Engineer: The target is a bacterial plasmid stabilization system protein, with this sequence: MAVTLKIHELAHQELLDAIAWYNEIQSGLGKRFQETIMLQIQKIKQHPTWFPRETIEVFKAYVPRFPYKIIYSVNDEAITIWAIAHLHRKPSYWQSREKS

The starting design is a 93-residue minibinder: ESAARRRRYARFFRRAQSYLAANGISFEYAGSSRESLNIFLQLVNIDDDEDDLEILLDFLYSVDDDDDEDEEEELRYARRYARRQLRRIRRRQ

Computed backbone of the complex, before any changes:
């Protein structure tokens, strides 16, 4: 059974916002951030339960070299990325997204 | 204008996701910008798999272009990206 990768619209927007932010700081830095995110998503897809839990139902994968974590859940049908969360954001701010 | 662009991207992503899912590449995605298209293409290529890129190219060349030059340019960009990535993967072997 193939597991679908889902990216919540607000997580996608957070990714776009972060890329734009890093490119304003330094040319090419947004590209490096995006590449690092894609590598972490690949690891999540290959090894969905490798990373620590954020809650009973939700996992977190820290993004190397950047102050971000990827918030995701996994079940038999899908891996859903709920947030690309800056480490200083309020804990669990993404929880309302799980009902969308 | 801007609303027309959003509708074109929504239609493109819906069609692409449907085609890719029928060929074993399953994910859900939405967006309305060139940056969103770039992220979409990278997500299709997430496994760095030659077969996934070939499926993507099959879709991209099956798309029926309207006479809108903006749509043609974006489709051309996506095709170029996919071909470049396919060449990159083949060189590693």
């Amino acid at each position: 059974m193939a597991v679908t990768l889902k990216i919540h619209e607000l997580a996608h927007q957070e990714l776009l916002d972060a890329i734009a932010w890093y490119n304003e700081i330094q040319s090419g830095l947004g590209k490096r951030f995006q590449e690092t995110i894609m590598l972490q998503i690949q690891k999540i897809k290959q090894h969905p339960t490798w990373f620590p839990r954020e809650t009973i139902e939700v996992f977190k994968a820290y993004v190397p070299r950047f102050p971000y974590k990827i918030i995701y859940s996994v079940n038999d049908e899908a891996i859903t990325i709920w947030a690309i969360a800056h480490l200083h954001r309020k804990p669990s701010y993404w929880q309302s997204r799980e009902k969308s | 204008e801007s609303a027309a662009r959003r509708r074109r991207y929504a239609r493109f992503f819906r069609r692409a996701q449907s085609y890719l899912a029928a060929n074993g590449i399953s994910f859900e995605y939405a967006g309305s910008s060139r940056e969103s298209l770039n992220i979409f293409l990278q997500l299709v290529n997430i496994d760095d798999d030659e077969d996934d890129l070939e499926i993507l190219l099959d879709f991209l060349y099956s798309v029926d272009d309207d006479d809108d030059e903006d749509e043609e340019e974006e489709l051309r960009y996506a095709r170029r990206y996919a071909r470049r990535q396919l060449r990159r993967i083949r060189r590693r072997q």

Where do they meet?

Analyst: All the structures and binding effects here are computed predictions rather than measurements. A binder loop runs along a target strand, with binder Ser26 and Glu28 hydrogen-bonding backbone to backbone with target Leu5. Glu28 also forms a salt bridge with target Lys6, while binder Tyr29 and Ala30 meet target His12. From the binder's second helix and the following loop, Ile39, Gln42, Leu43 and Ile46 gather around target Met38, and Asp47 pairs with target Lys45.

Engineer: All edits are to the binder. Do Glu35 to Met and Leu43 to Tyr make it a weaker binder?

Analyst: Yes, it is predicted to be weaker. In the second helix, Glu35 only grazes target Leu16, while Leu43 rests against target Ile7 and Met38. The mutant has no reliable bound arrangement, so its contacts are unknown. A bulky, polar-tipped tyrosine may suit that hydrophobic patch poorly, but the edits can't be separated.

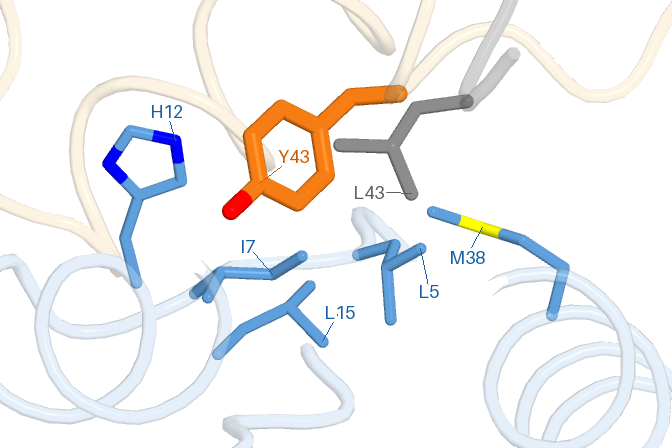
Leu43 to Tyr, overlaid on the earlier pose near target Ile7 and Met38, with the old side chain gray, the new one orange and target residues blue. Here and below, any dashes link polar atoms that lie close in one sampled model; the text goes by what most predictions agree on, which may be fewer bonds.

Engineer: Tell me whether Ser26 to Glu, Ala30 to Ile, Glu35 to Lys and Leu43 to Met leave binding better or worse than the running best.

Analyst: Worse, as modelled. Ser26 hydrogen-bonds to target Thr4, and Ala30's backbone to target His12. This mutant enlarges both loop residues, reverses a charge and alters the helix's hydrophobic face. Its placement is uncertain, and no single edit can be blamed.

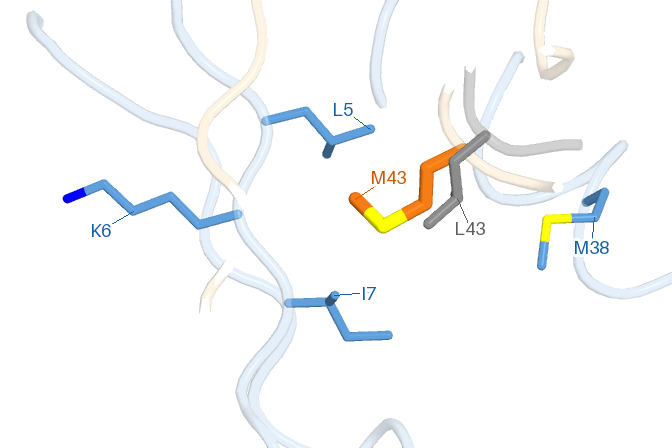
Leu43 to Met, with target Leu5, Lys6, Ile7 and Met38.

Engineer: Do Phe27 to Tyr, Glu28 to Arg, Ile39 to Ala and Gln42 to Arg sacrifice binding strength?

Analyst: Yes, predicted strength is sacrificed. Originally Phe27 lies against target Leu5, Ile39 against target Leu15, Leu16 and Met38, and binder Gln42 hydrogen-bonds to target Gln34. The new contacts are unresolved. Alanine plausibly leaves a hydrophobic gap, and Arg28 may repel target Lys6.

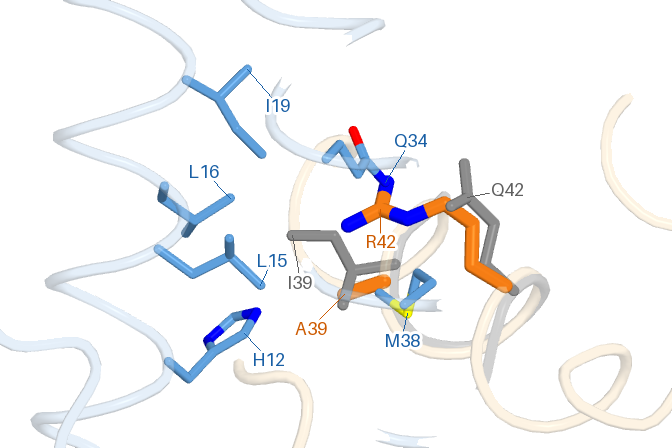
Ile39 to Ala and Gln42 to Arg, overlaid on the earlier pose near target Leu15, Leu16, Gln34 and Met38.

Engineer: Relative to the running best, is the mutant with Phe27 to Gln, Asn38 to Ser, Ile39 to Val and Ile46 to Phe tighter or looser?

Analyst: Looser, by prediction, with no dependable pose. Asn38 only brushes target Gln34, but Ile46 nestles among target Met38, Ile41 and Gln42. A ring there, or a shorter side chain at 39, could spoil the fit.

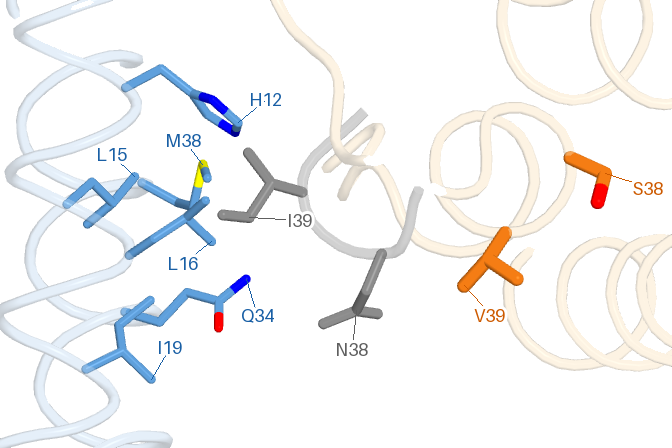
Ile39 to Val and Asn38 to Ser, overlaid on the earlier pose near target Leu15, Gln34 and Met38.

Engineer: Are Asn23 to His, Ser26 to Pro, Ala30 to Asn and Ala82 to Val together neutral for binding?

Analyst: No, they are computed to be detrimental. Asn23 and Ala82, in the first and fourth helices, make no lasting target contact, whereas Ser26 and Ala30 hydrogen-bond across the interface. Without a trustworthy complex for the mutant, the cause stays open.

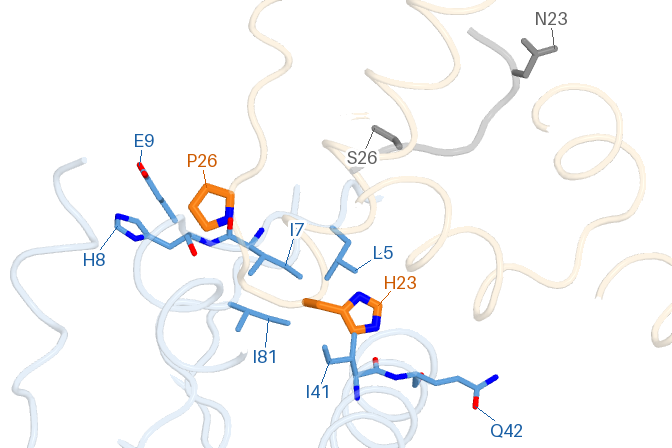
Ser26 to Pro and Asn23 to His, overlaid on the earlier pose with target Leu5, Ile7 and Ile41.

Engineer: Does Ser36 to Arg alone weaken binding?

Analyst: Yes, weaker binding is expected. Ser36, in the second helix, lightly touches target His12 and Leu16. The mutant can't be placed with confidence; perhaps there is too little room for a long, charged side chain.

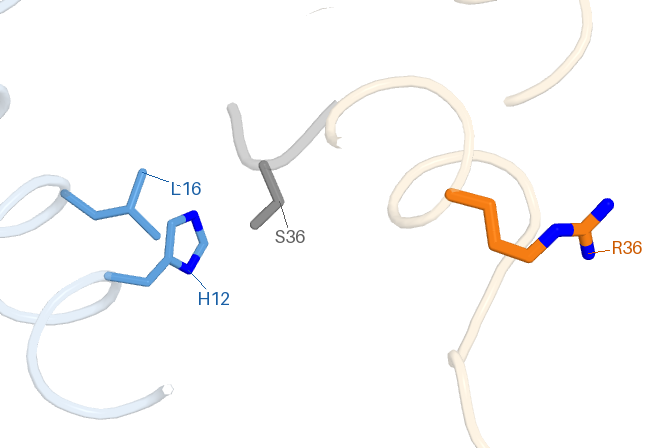
Ser36 to Arg, overlaid on the earlier pose beside target His12 and Leu16.

Engineer: Tell me whether Tyr29 to Trp, Ile39 to Pro, Gln42 to Arg and Asp47 to His leave binding better or worse.

Analyst: Worse in the prediction, with the docking unsettled. The original residues engage target His12, Met38, Gln34 and Lys45 respectively, so much of the interface changes at once. Proline may distort the helix, and histidine gives up the negative charge facing the lysine.

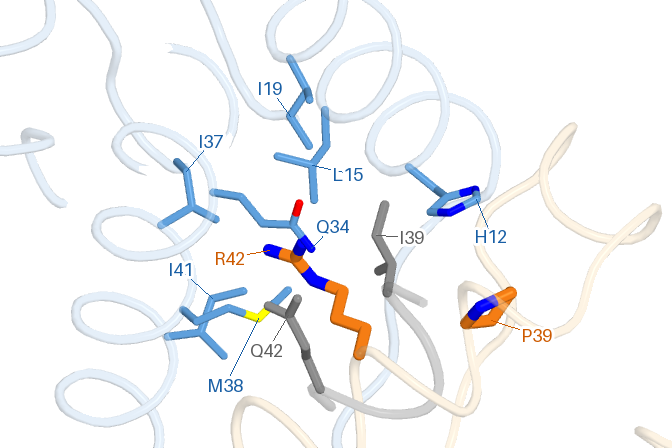
Gln42 to Arg and Ile39 to Pro, overlaid on the earlier pose near target Leu15, Gln34 and Met38.

Engineer: Do Ser36 to Ala and Leu43 to Pro sacrifice strength?

Analyst: Yes, modelled strength drops, and no clear pose emerges. Alanine is a modest change near target His12. Proline removes the leucine that meets target Ile7 and Met38 and can't donate a helical hydrogen bond, which is a plausible but unisolated cause.

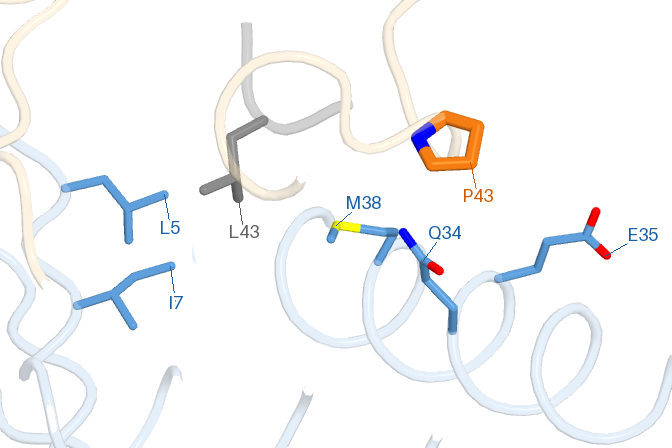
Leu43 to Pro, overlaid on the earlier pose near target Leu5, Ile7 and Met38.

Engineer: Is the mutant with Glu28 to Gln, Ser36 to His, Gln42 to Ser and Asp47 to Glu tighter or looser than the running best?

Analyst: Looser, as computed. Its contacts are uncertain, but glutamine can't keep the salt bridge to target Lys6, serine may fall short of target Gln34, and histidine may crowd target His12.

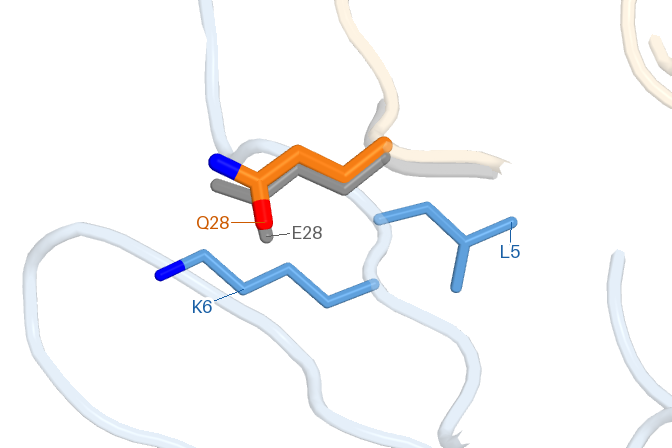
Glu28 to Gln, with target Leu5 and Lys6.

Engineer: Is Gln42 to Ile a neutral change?

Analyst: No, it's predicted to be detrimental. Binder Gln42 lies against target Gln34 and Met38 and hydrogen-bonds to the former. The mutant's position is doubtful, but isoleucine's side chain can't make that bond, suggesting that glutamine's reach and polar tip matter. The starting design remains the running best.

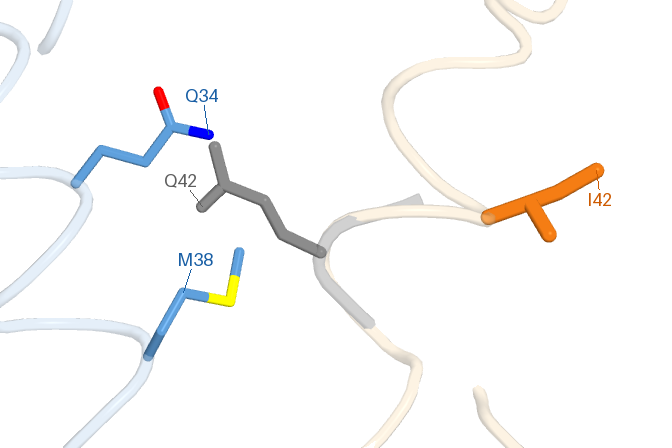
Gln42 to Ile, overlaid on the earlier pose beside target Gln34 and Met38.

Engineer: Does Tyr29 to Phe make it a weaker binder?

Analyst: No, a stronger one by prediction, and it becomes the running best. Removing the hydroxyl loses a hydrogen bond to target His12, but the ring stays against it. Binder Ser36 now hydrogen-bonds to that histidine, and Glu28 gains a backbone bond to target Ile7. The loop may settle better along the strand without the hydroxyl.

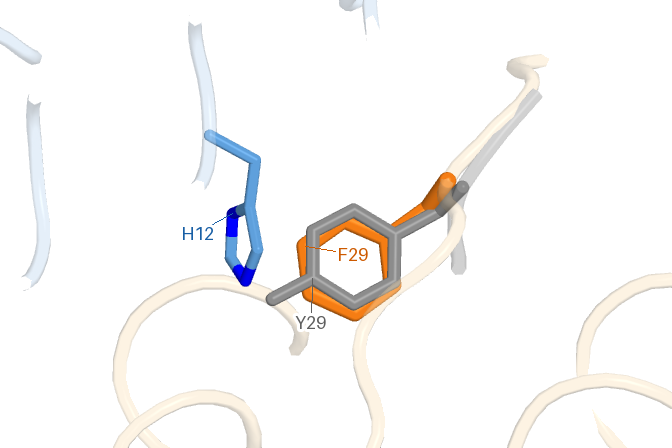
Tyr29 to Phe, beside target His12.

Engineer: Tell me whether Glu35 to Leu leaves binding better or worse than this running best.

Analyst: Far worse, as modelled. Glu35 only skims target Leu16, and the mutant has no credible bound pose. So slight a contact doesn't explain so large a loss.

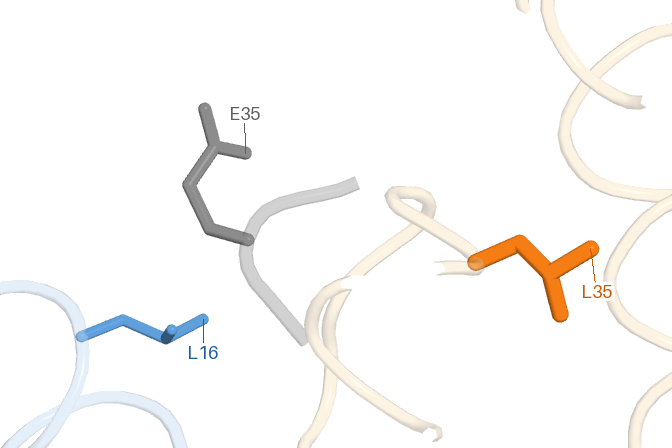
Glu35 to Leu, overlaid on the earlier pose beside target Leu16.

Engineer: Does Glu35 to Ser sacrifice strength?

Analyst: No, predicted strength is about preserved, and the running best keeps Glu35. Serine likewise skims target Leu16, and binder Asn38 gains a hydrogen bond to target Gln34. The charge therefore seems dispensable, and leucine's trouble may lie in its hydrophobicity or shape.

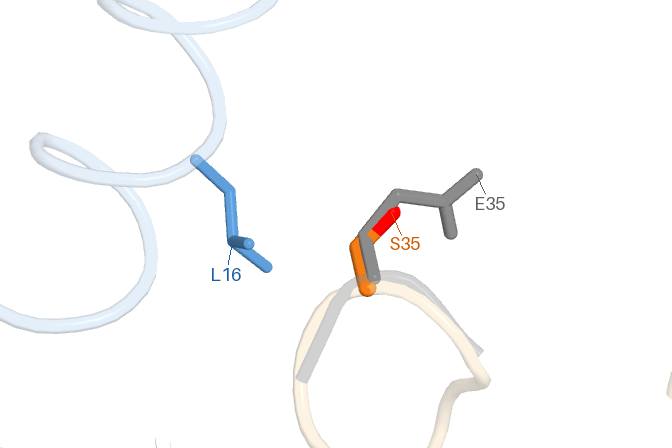
Glu35 to Ser, beside target Leu16.

Engineer: Relative to the running best, is the mutant with Phe27 to Ile and Glu74 to Leu tighter or looser?

Analyst: Much tighter in the prediction, and both edits carry forward. Phe27 rests on target Leu5, whereas Ile27 only brushes target Thr4 and Leu5. However, binder Glu28 now lies against target Thr4, Phe29 reaches target Ile7, and Asn38 hydrogen-bonds to target Gln34. Position 74, in the fourth helix, has no stable target contact either way. The smaller residue at 27 might let its neighbours seat better, or leucine might stabilize its helix; neither edit is isolated.

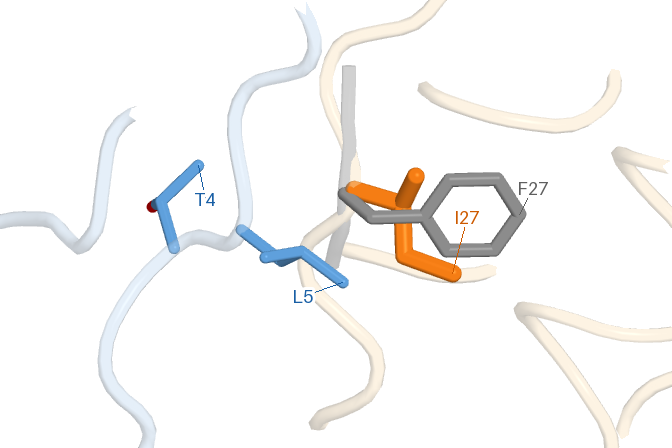
Phe27 to Ile, with target Thr4 and Leu5.

Engineer: Is Ser26 to Pro by itself neutral?

Analyst: No, it's computed to be highly detrimental. Serine hydrogen-bonds to target Thr4 and pairs with the backbone of target Leu5. Proline lacks the hydroxyl and constrains the loop, either of which could matter, though the mutant's placement is too uncertain to tell.

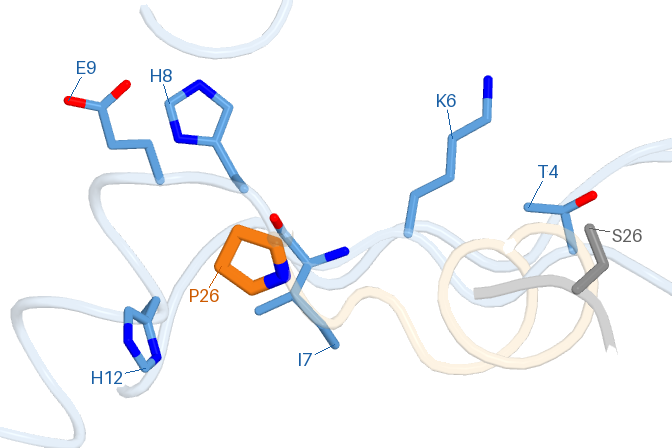
Ser26 to Pro, overlaid on the earlier pose near target Thr4, Lys6 and Ile7.

Engineer: Do Ile27 to Trp and Ile46 to Val weaken binding?

Analyst: Yes, it is expected to be far weaker, with no well-defined complex. Tryptophan may crowd the loop beside target Thr4 and Leu5, while valine offers less surface to target Met38, Ile41 and Gln42. Either or both could be responsible.

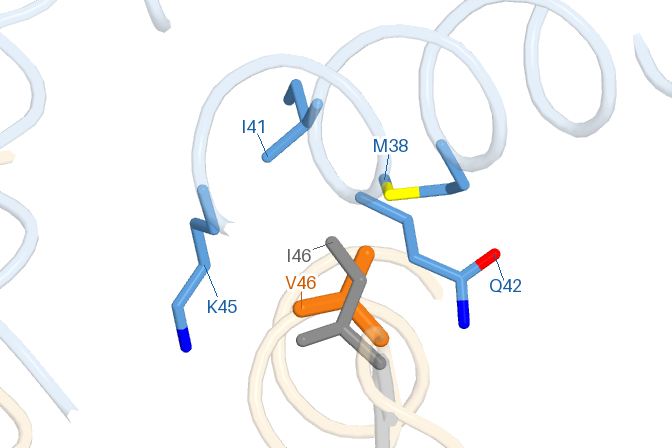
Ile46 to Val, with target Met38, Ile41, Gln42 and Lys45.

Engineer: Tell me whether Ser26 to Pro, Ala30 to Asn, Ser32 to Trp and Asp51 to Arg leave binding better or worse.

Analyst: Better, as predicted, and all four join the running best. Ser32, in the loop, has no persistent target contact, but Trp32 spreads across target Glu9, His12, Gln13 and Leu16, a helix face suited to a broad ring. Pro26 loses the hydrogen bond to target Thr4, yet rests on target Ala2 and Thr4 and keeps the backbone bond to target Leu5. Asn30 grazes target His12, as alanine does, and also target Glu9. Position 51, in the third helix, makes no steady contact before or after.

Since Pro26 alone is strongly disfavored, its companions apparently compensate. Trp32 is a plausible contributor, but the gain belongs to the set.

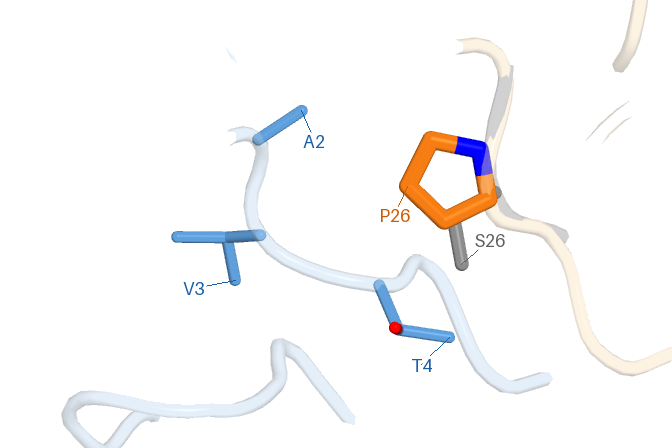
Ser26 to Pro, with target Ala2, Val3 and Thr4.

Engineer: Does Asp47 to Glu sacrifice strength?

Analyst: No, modelled strength is roughly preserved, and Asp47 stays. Glutamate keeps the salt bridge to target Lys45, though it no longer nestles against it. Charge seems to matter more than length at this loop position.

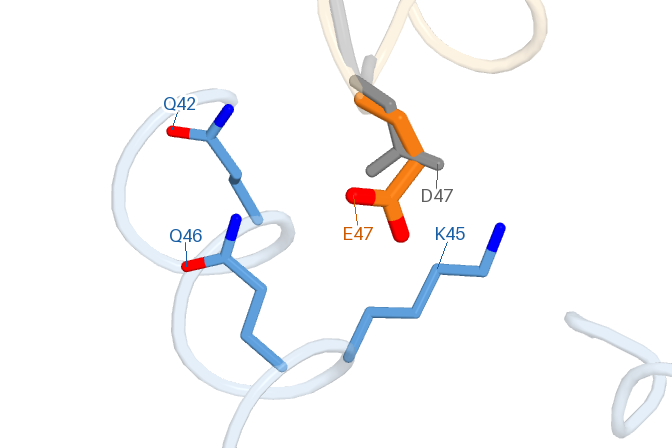
Asp47 to Glu, with target Gln42, Lys45 and Gln46.

Engineer: Which design is best overall?

Analyst: The one combining Ser26 to Pro, Phe27 to Ile, Tyr29 to Phe, Ala30 to Asn, Ser32 to Trp, Asp51 to Arg and Glu74 to Leu. It is predicted to bind far better than the start, with a confidently modelled interface. Its sequence is: ESAARRRRYARFFRRAQSYLAANGIPIEFNGWSRESLNIFLQLVNIDDDERDLEILLDFLYSVDDDDDEDEEELLRYARRYARRQLRRIRRRQ

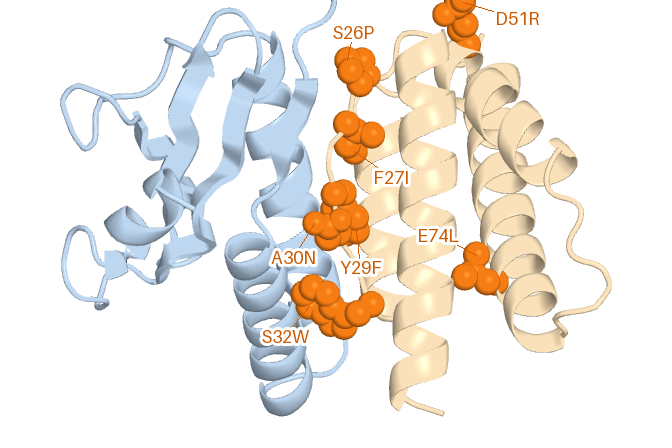
The whole final complex, with the target pale blue, the binder pale orange and side chains that differ from the start as orange spheres.

Engineer: What does this target want from a binder?

Analyst: The predictions favor a loop whose backbone, at binder positions 26 and 28, pairs with target Leu5 and Ile7. Beside target His12, they prefer phenylalanine to tyrosine at 29, and a small, hydrogen-bonding serine to arginine at 36. Isoleucine at 27 and a broad aromatic at 32 are supported only within their combinations.

Around target Met38, the favored design keeps aliphatic binder residues Ile39, Leu43 and Ile46, although their replacements all come mixed with other edits. It flanks them with amides at binder 38 and 42 for target Gln34, and an acid at 47, of either length, for target Lys45.

The predictions argue against leucine at binder 35, where polar glutamate or serine serves, against isoleucine at 42, and against proline at 26 without its companion edits. More tentatively, they disfavor prolines in the second helix and giving up the negative charge facing target Lys6.